# Designing a minibinder for an HI0074 family nucleotidyltransferase subunit

The target is an HI0074 family nucleotidyltransferase substrate-binding subunit from Pseudomonadota.

Target sequence: MDAFSDRTKLELRKFADAFVALQQADEDDRGDRKSRDSLLLNYVFSFEMAWQSMRLVLADRGDTETPRLAFATLATAFKVGMIRDPALWKDMREARNDVVHAYDERKAIALAAFVRAKAIPELKRLLVALQAEGTGGG

Starting binder sequence: SSEFLSSPSDGEKKALLSTLAALYVRQLREGGADPATRRHNRSYLSPEQAAYFDASVAYHEKNLPD

This is the structural model for those sequences.
Amino acid sequence: MDAFSDRTKLELRKFADAFVALQQADEDDRGDRKSRDSLLLNYVFSFEMAWQSMRLVLADRGDTETPRLAFATLATAFKVGMIRDPALWKDMREARNDVVHAYDERKAIALAAFVRAKAIPELKRLLVALQAEGTGGG
Amino acid sequence: SSEFLSSPSDGEKKALLSTLAALYVRQLREGGADPATRRHNRSYLSPEQAAYFDASVAYHEKNLPD
Repeated sequence: MDAFSDRTKLELRKFADAFVALQQADEDDRGDRKSRDSLLLNYVFSFEMAWQSMRLVLADRGDTETPRLAFATLATAFKVGMIRDPALWKDMREARNDVVHAYDERKAIALAAFVRAKAIPELKRLLVALQAEGTGGG
Repeated sequence: SSEFLSSPSDGEKKALLSTLAALYVRQLREGGADPATRRHNRSYLSPEQAAYFDASVAYHEKNLPD
């Protein structure tokens, strides 16, 4: 049974596509600036699509009318068990914002390390969980 | 309040889009990107975000140091 609206299905597909690109950027990483720029760019898109997907799924379920702020979306997602580690998601949001400092090579290297070690596994967990919900796997 | 009308996340999104445009311009200048890269990056953006990204690319093409 298809539980999601057409708009939510579209955004979830964008999340999946962005995450595949992020995984590919991680797998292709050569430790150089070009690979790192690609990883960080795809991380920003993946985080944005994850946030939009969470927001739209929450609205489809009737858990919230429409969260207007990123914080409100994450708090609601935690309350309903969509995410399990709100501190990690706060760090992921801060990392997304810190990409504006990627001109500083030391900061870009630290961001990339965080993305690989912490953010990618959590984005995958969320994507799999939302895809399972869309197929009625609850 | 008008939290809905003056969201800090909109300003954060604009700053991020400008930074992504600058990174793309740097990749382009160094031979690491091409028009297909630009089309891929834009595929995740709304029409308004894509317009802002394009304007930011044009700005950075003129203003980032070589």

All structures and all shifts in binding described here are computational predictions, and none has been confirmed by measurement.

## 1. L16H

What happens when L16H puts a polar ring in the binder's first helix? Predicted binding is weaker, so L16 stays. Neither the starting design nor this candidate can be placed reliably on the target, so contacts cannot explain the difference.

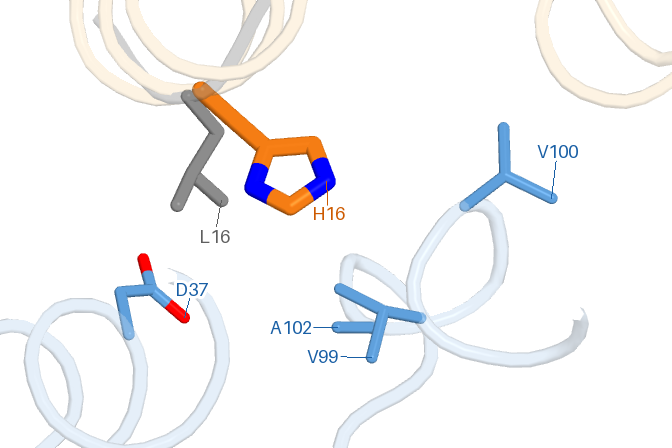
L16H, with the old binder laid onto the new pose, the old side chain in gray, the new one in orange and target D37, V99, V100 and A102 in blue. Each close-up shows one of several predicted models, with close polar atoms joined by dashes; some don't hold up in repeat predictions, and the text doesn't count them.

## 2. S7D

How does the binder respond to S7D, which adds a negative charge to its N-terminal loop? The modelled interface improves, making this the best design so far. The binder now adopts a well-defined position, with D7 against target A70. Target R93 and R96 are nearby, and their positive charge may suit an acidic side chain.

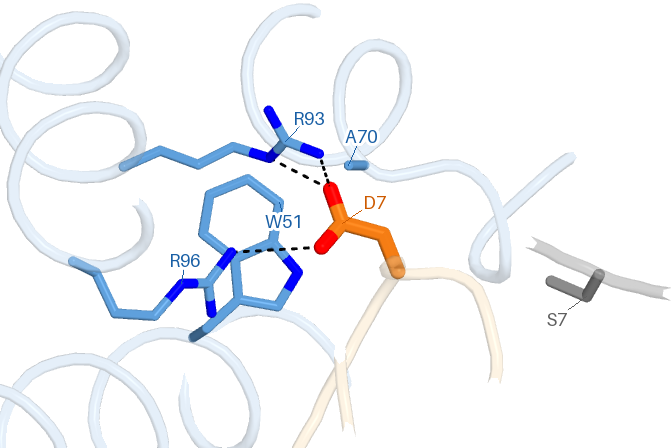
S7D near target W51, A70, R93 and R96, with the old binder laid onto the new pose.

## 3. L20K

Can lysine stand in for leucine in the first helix, as L20K? The change is predicted to impair binding severely and is dropped. L20 rests on a hydrophobic patch formed by target L41, V44 and F45, whereas the lysine candidate has no reliable placement. Burying a charge against that patch is probably costly.

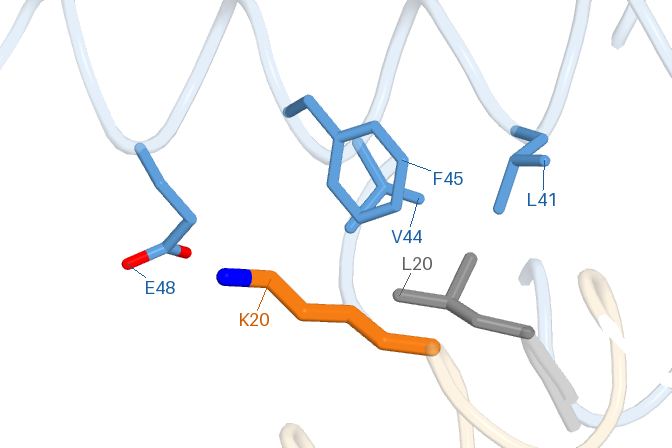
L20K beside target L41, V44, F45 and E48.

## 4. E3W

What does E3W, a large aromatic in the N-terminal loop, do? Predicted binding is about the same, and E3 stays. The glutamate has no consistent partner at this stage, while tryptophan reaches target L74 and K90. An added contact need not bring a net gain.

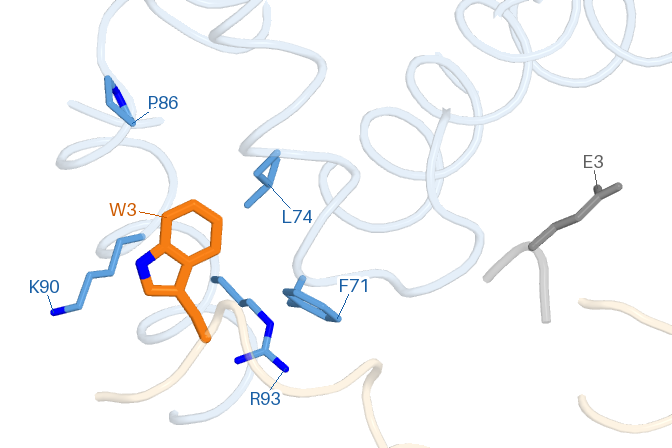
E3W with target F71, L74, P86, K90 and R93, the old binder overlaid on the new pose.

## 5. L5K

Does a positive charge suit the same loop, through L5K? The calculation disfavors it, so L5 remains. Leucine makes no persistent target contact here, yet with lysine the binder's placement becomes uncertain. The contacts offer no direct explanation.

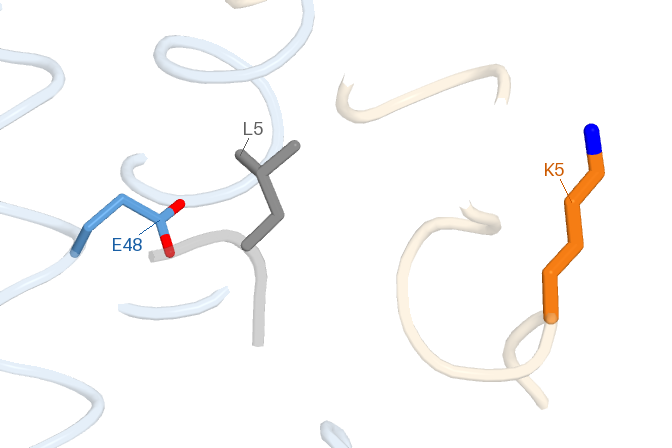
L5K near target E48, with the candidate laid onto the earlier design's pose.

## 6. P8L

What follows when P8L exchanges the loop's rigid proline for leucine? Predicted binding is much stronger, and the change joins S7D in the best design so far. P8 lies against target R96, while L8 only grazes R96 and N97.

The new contacts arise elsewhere: binder F4 meets target M49, and binder L5 leans on target R96 and forms a backbone hydrogen bond to target E48. Leucine may help the whole loop settle into a better arrangement.

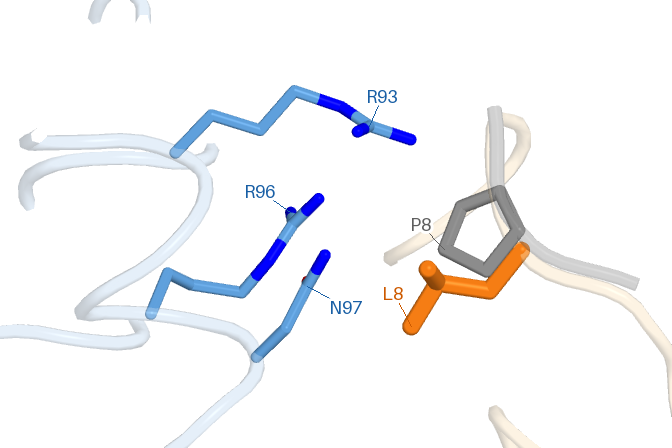
P8L beside target R93, R96 and N97.

## 7. L16F

How does a bulkier hydrophobic residue fare in the first helix, with L16F? The modelled interface deteriorates sharply, and leucine is retained. L16 sits against target V44, V99 and V100. Phenylalanine keeps V44 and V100 but trades V99 for R96 and N97, and binder F4 loses target M49. The rigid ring may fit poorly among the valines and disturb the loop.

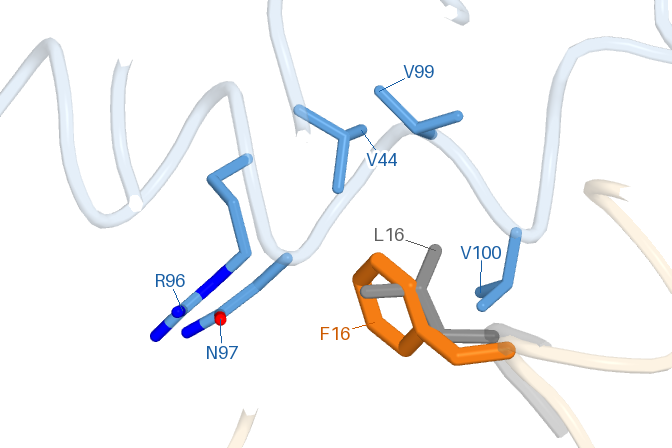
L16F among target V44, R96, N97, V99 and V100.

## 8. A22R

What comes of A22R, which puts a long, charged side chain on the first helix? It is predicted to weaken binding and is not kept. Both residues touch target Y103, but with arginine, binder F4 loses target M49 and binder Y44 no longer rests on target A18. These distant losses suggest that accommodating arginine shifts the binder.

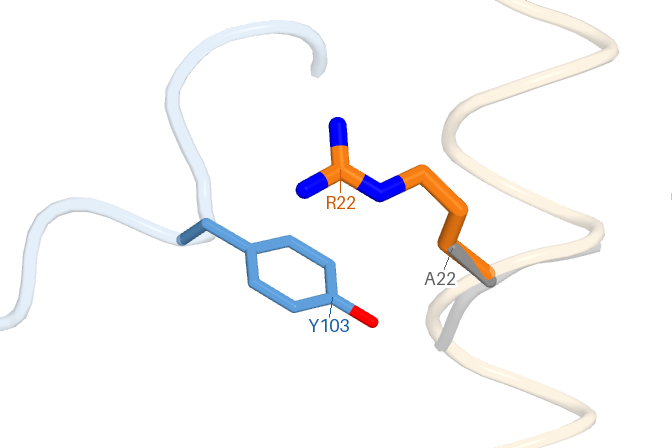
A22R next to target Y103.

## 9. L5R

How does the loop in its present form take L5R? Predicted binding is weaker, so L5 stays. Leucine's backbone hydrogen bond to target E48 and its contact with R96 give way to a backbone hydrogen bond to target R93.

Binder D7 gains a hydrogen bond to the backbone of target A70 and escapes the like charge of target E48, but loses its salt bridge to target R96. Binder F4 also leaves target M49. Since lysine is disfavored too, positive charge may be unwelcome near these target arginines.

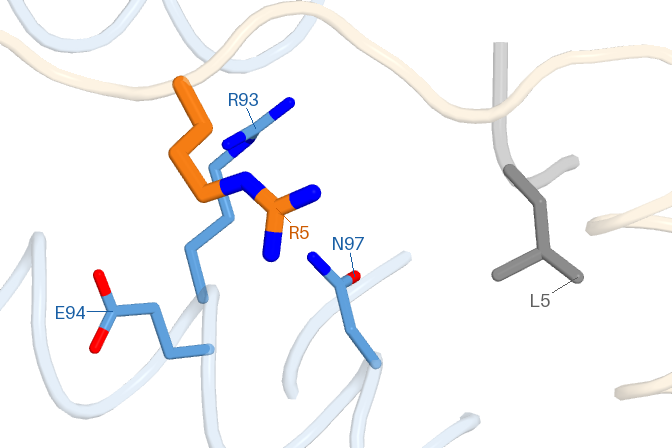
L5R near target R93, E94 and N97, with the old binder superimposed on the new pose.

## 10. H40R

What is the effect of H40R in the second helix? It is predicted to strengthen binding and enters the best design so far. H40 lies against target D17, whereas R40 only brushes target A21 and N42.

Farther away, binder E3 gains contact with target W51 and a salt bridge to R55, while binder F4, D7 and L16 lose target M49, A70 and V44, respectively. The benefit may come from this rearrangement, since the arginine's own contacts do not explain it.

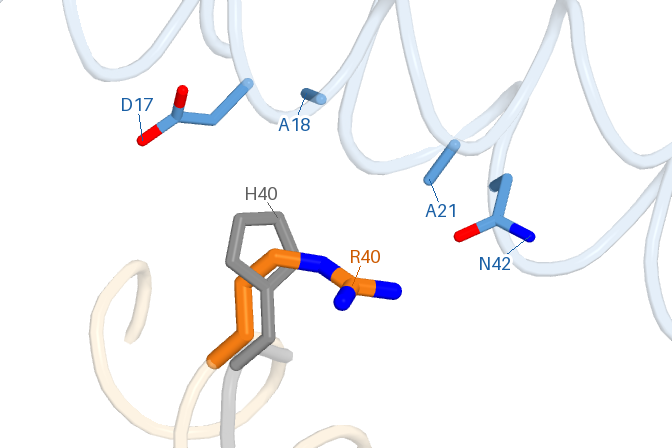
H40R with target D17, A18, A21 and N42.

## 11. Y44A

Does it matter if Y44A removes an aromatic ring from the second helix? The calculation shows little difference, and Y44 is retained. Tyrosine touches target K14, A18, F45 and M49 and hydrogen-bonds to the A18 backbone. Alanine keeps only F45 and M49, while binder R40 picks up target A18, perhaps compensating. A residue with broad contacts can still be replaceable.

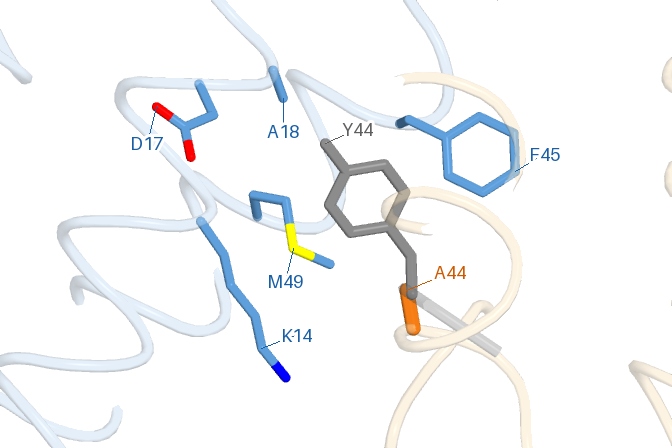
Y44A facing target K14, D17, A18, F45 and M49.

## 12. Q27Y

What if Q27Y places a ring toward the end of the first helix? Predicted binding is essentially unchanged, so the change is not adopted. Glutamine contacts target D37 and S38, while tyrosine contacts K34 and S38. Binder E30 gains a hydrogen bond to the backbone of target K34, but binder L23 loses target L41. The gains and losses may cancel.

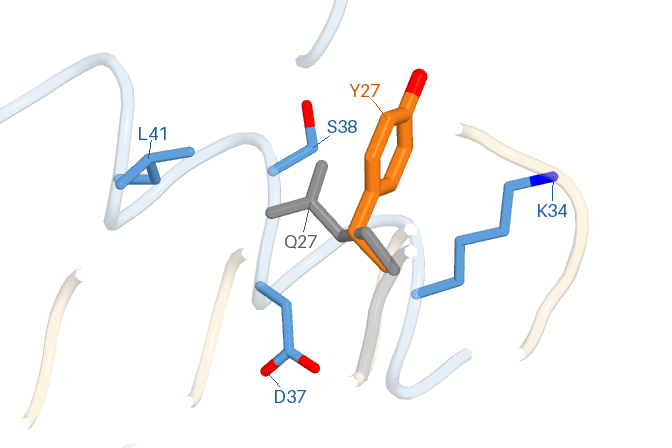
Q27Y beside target K34, D37, S38 and L41.

## 13. L20W

How does L20W, a much larger hydrophobic residue in the first helix, compare? The modelled interface deteriorates, and L20 stays. Tryptophan keeps target L41 and F45 but loses V44.

Binder D7 gains target W51 and A70, and binder L8 gains R96, but binder E3 loses its close fit to target W51 and R68 and its salt bridge to R55. Taken with L20K, this suggests that the patch needs moderate size as well as nonpolar character.

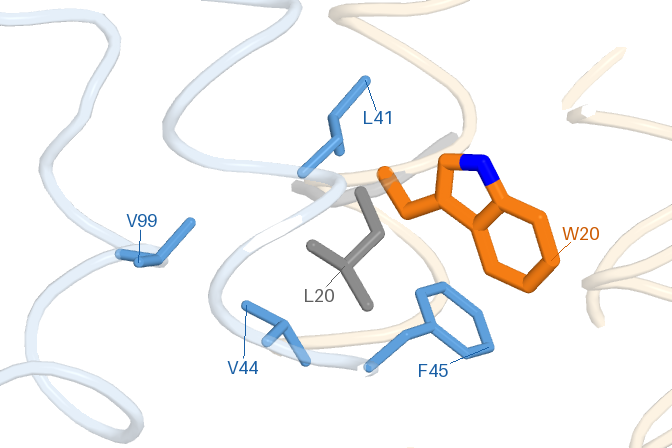
L20W with target L41, V44, F45 and V99.

## 14. L16M

Can flexible methionine serve in the first helix, as L16M? Predicted binding holds roughly level, and L16 is kept. Methionine preserves leucine's contacts with target V99 and V100 and adds V44, R96 and N97. Binder S43 gains a backbone hydrogen bond to target K14, while binder A22 and L23 lose target Y103 and A102, respectively. A pliable nonpolar chain seems to fit where the rings of histidine and phenylalanine do not.

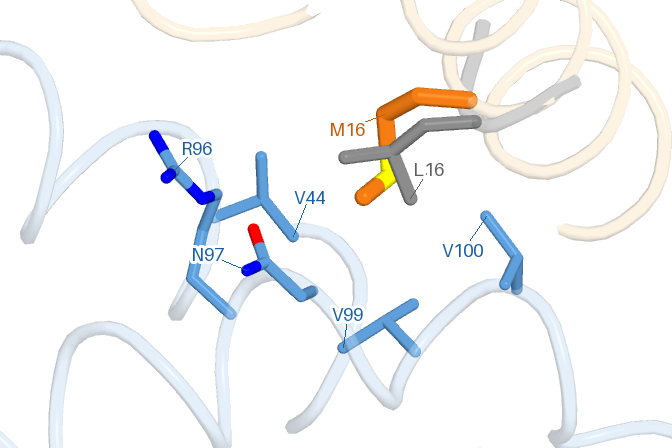
L16M among target V44, R96, N97, V99 and V100.

## 15. L8A

What happens when L8A trims a loop side chain to a methyl group? The calculation strongly disfavors it, so L8 remains. Leucine only skims target R96 and N97, and alanine has no lasting contact.

Binder E3 loses target W51 and R68, including the R68 salt bridge. New backbone hydrogen bonds from binder E3 to target Q52 and binder D7 to target R93 do not compensate, nor does binder L16 reaching target R96. The benefit of P8L therefore seems to depend on leucine itself, perhaps through loop shape, beyond the removal of proline.

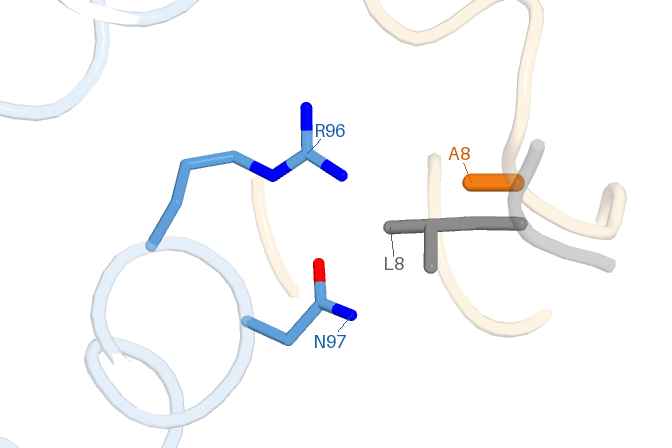
L8A near target R96 and N97.

## 16. Q27L

How does the first helix fare when Q27L replaces an amide with a branched hydrocarbon? The change is predicted to improve binding and is carried into the best design so far. Leucine keeps glutamine's contacts with target D37 and S38 and adds K34, which binder E30 stops touching. Tyrosine also reaches K34 without benefit, so leucine's advantage may lie in meeting the lysine's nonpolar stem while staying against D37.

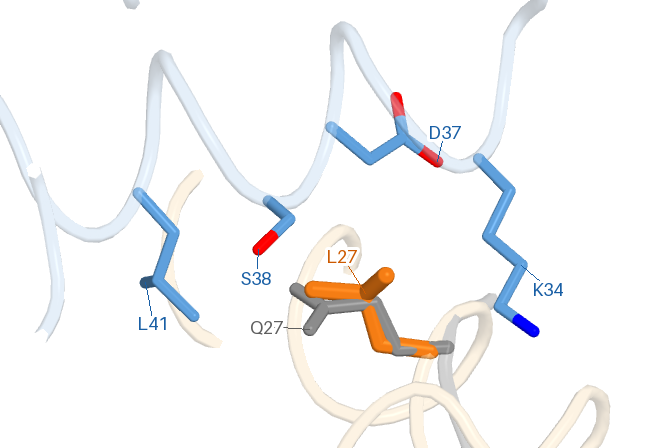
Q27L beside target K34, D37, S38 and L41.

## 17. E30G

What does E30G do by removing a side chain late in the first helix? Predicted binding scarcely moves, and E30 stays. Its salt bridge to target R33 is replaced by a backbone hydrogen bond to target K34. Either the exchange is even or the salt bridge contributes little, as is common for charge pairs exposed to water.

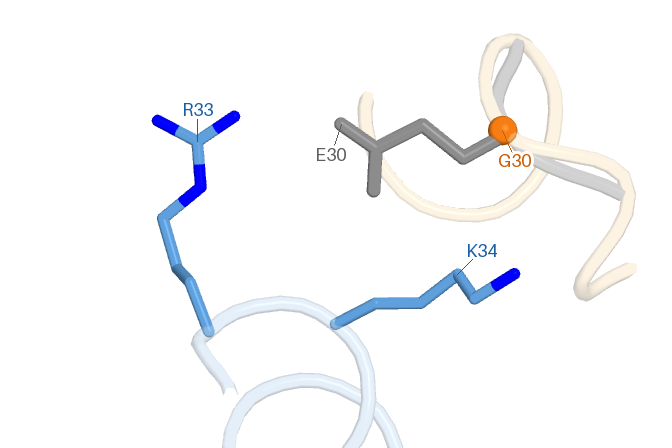
E30G next to target R33 and K34.

## 18. F4Y

How does the N-terminal loop respond to the extra hydroxyl of F4Y? Binding is predicted to weaken, so F4 is kept. Phenylalanine lies against target F45 and E48, whereas tyrosine moves to target M49 and Q52 and hydrogen-bonds to E11. Binder L16 gains target V44 and binder L45 gains target F45, but binder L5 loses target R96. Satisfying the hydroxyl may draw the ring out of a better position.

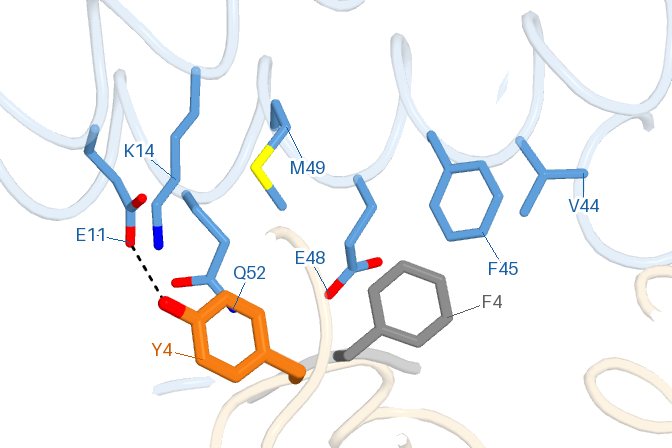
F4Y with target E11, F45, E48, M49 and Q52.

## 19. E3W

What does E3W do now that the loop sits differently? The calculation again finds no clear difference, and E3 stays. Both residues contact target W51, Q52, R55 and R68, but tryptophan gives up the salt bridges to R55 and R68. Binder D7, L8 and T19 gain target W51, R96 and V99, respectively, so added surface contact may offset the lost charge pairing.

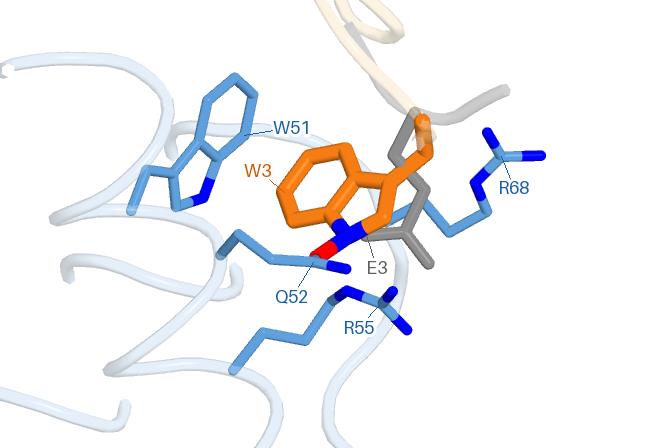
E3W among target W51, Q52, R55 and R68.

## What this target wants from a binder

The best design overall carries S7D, P8L, H40R and Q27L. Its predicted binding is much stronger than that of the starting design, and its interface is modelled with confidence.

Final binder sequence: SSEFLSDLSDGEKKALLSTLAALYVRLLREGGADPATRRRNRSYLSPEQAAYFDASVAYHEKNLPD

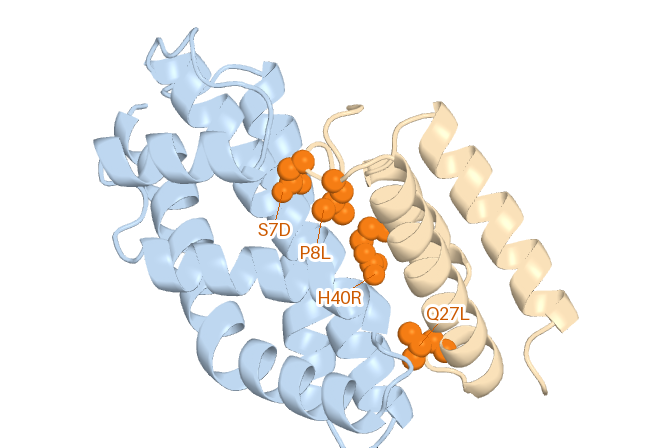
The whole final complex, with the target in pale blue, the binder in pale orange and the side chains that differ from the start as orange spheres.

The predictions favor medium-sized nonpolar side chains along the binder's first helix. L20 covers target L41, V44 and F45, L16 meets target V99 and V100, and L27 lies against target K34, D37 and S38. Methionine is tolerated at position 16, and alanine is preferred to arginine at position 22, beside target Y103. Binder T19, L23 and R26 also line this face, though none is varied here.

In the N-terminal loop, the predictions favor a mix of acidic and hydrophobic residues. D7 forms salt bridges with target R93 and R96 despite the nearby target E48, F4 rests on target F45 and E48, and L5 spans target E48 and R96. L8 in this loop and R40 in the second helix are favored despite little direct contact, whereas the well-connected binder residues E3, E30 and Y44 tolerate the replacements tried.

The calculation argues against positive charge at binder positions 5, 20 and 22, histidine or phenylalanine at 16, tryptophan at 20, tyrosine at 4, and proline or alanine at 8.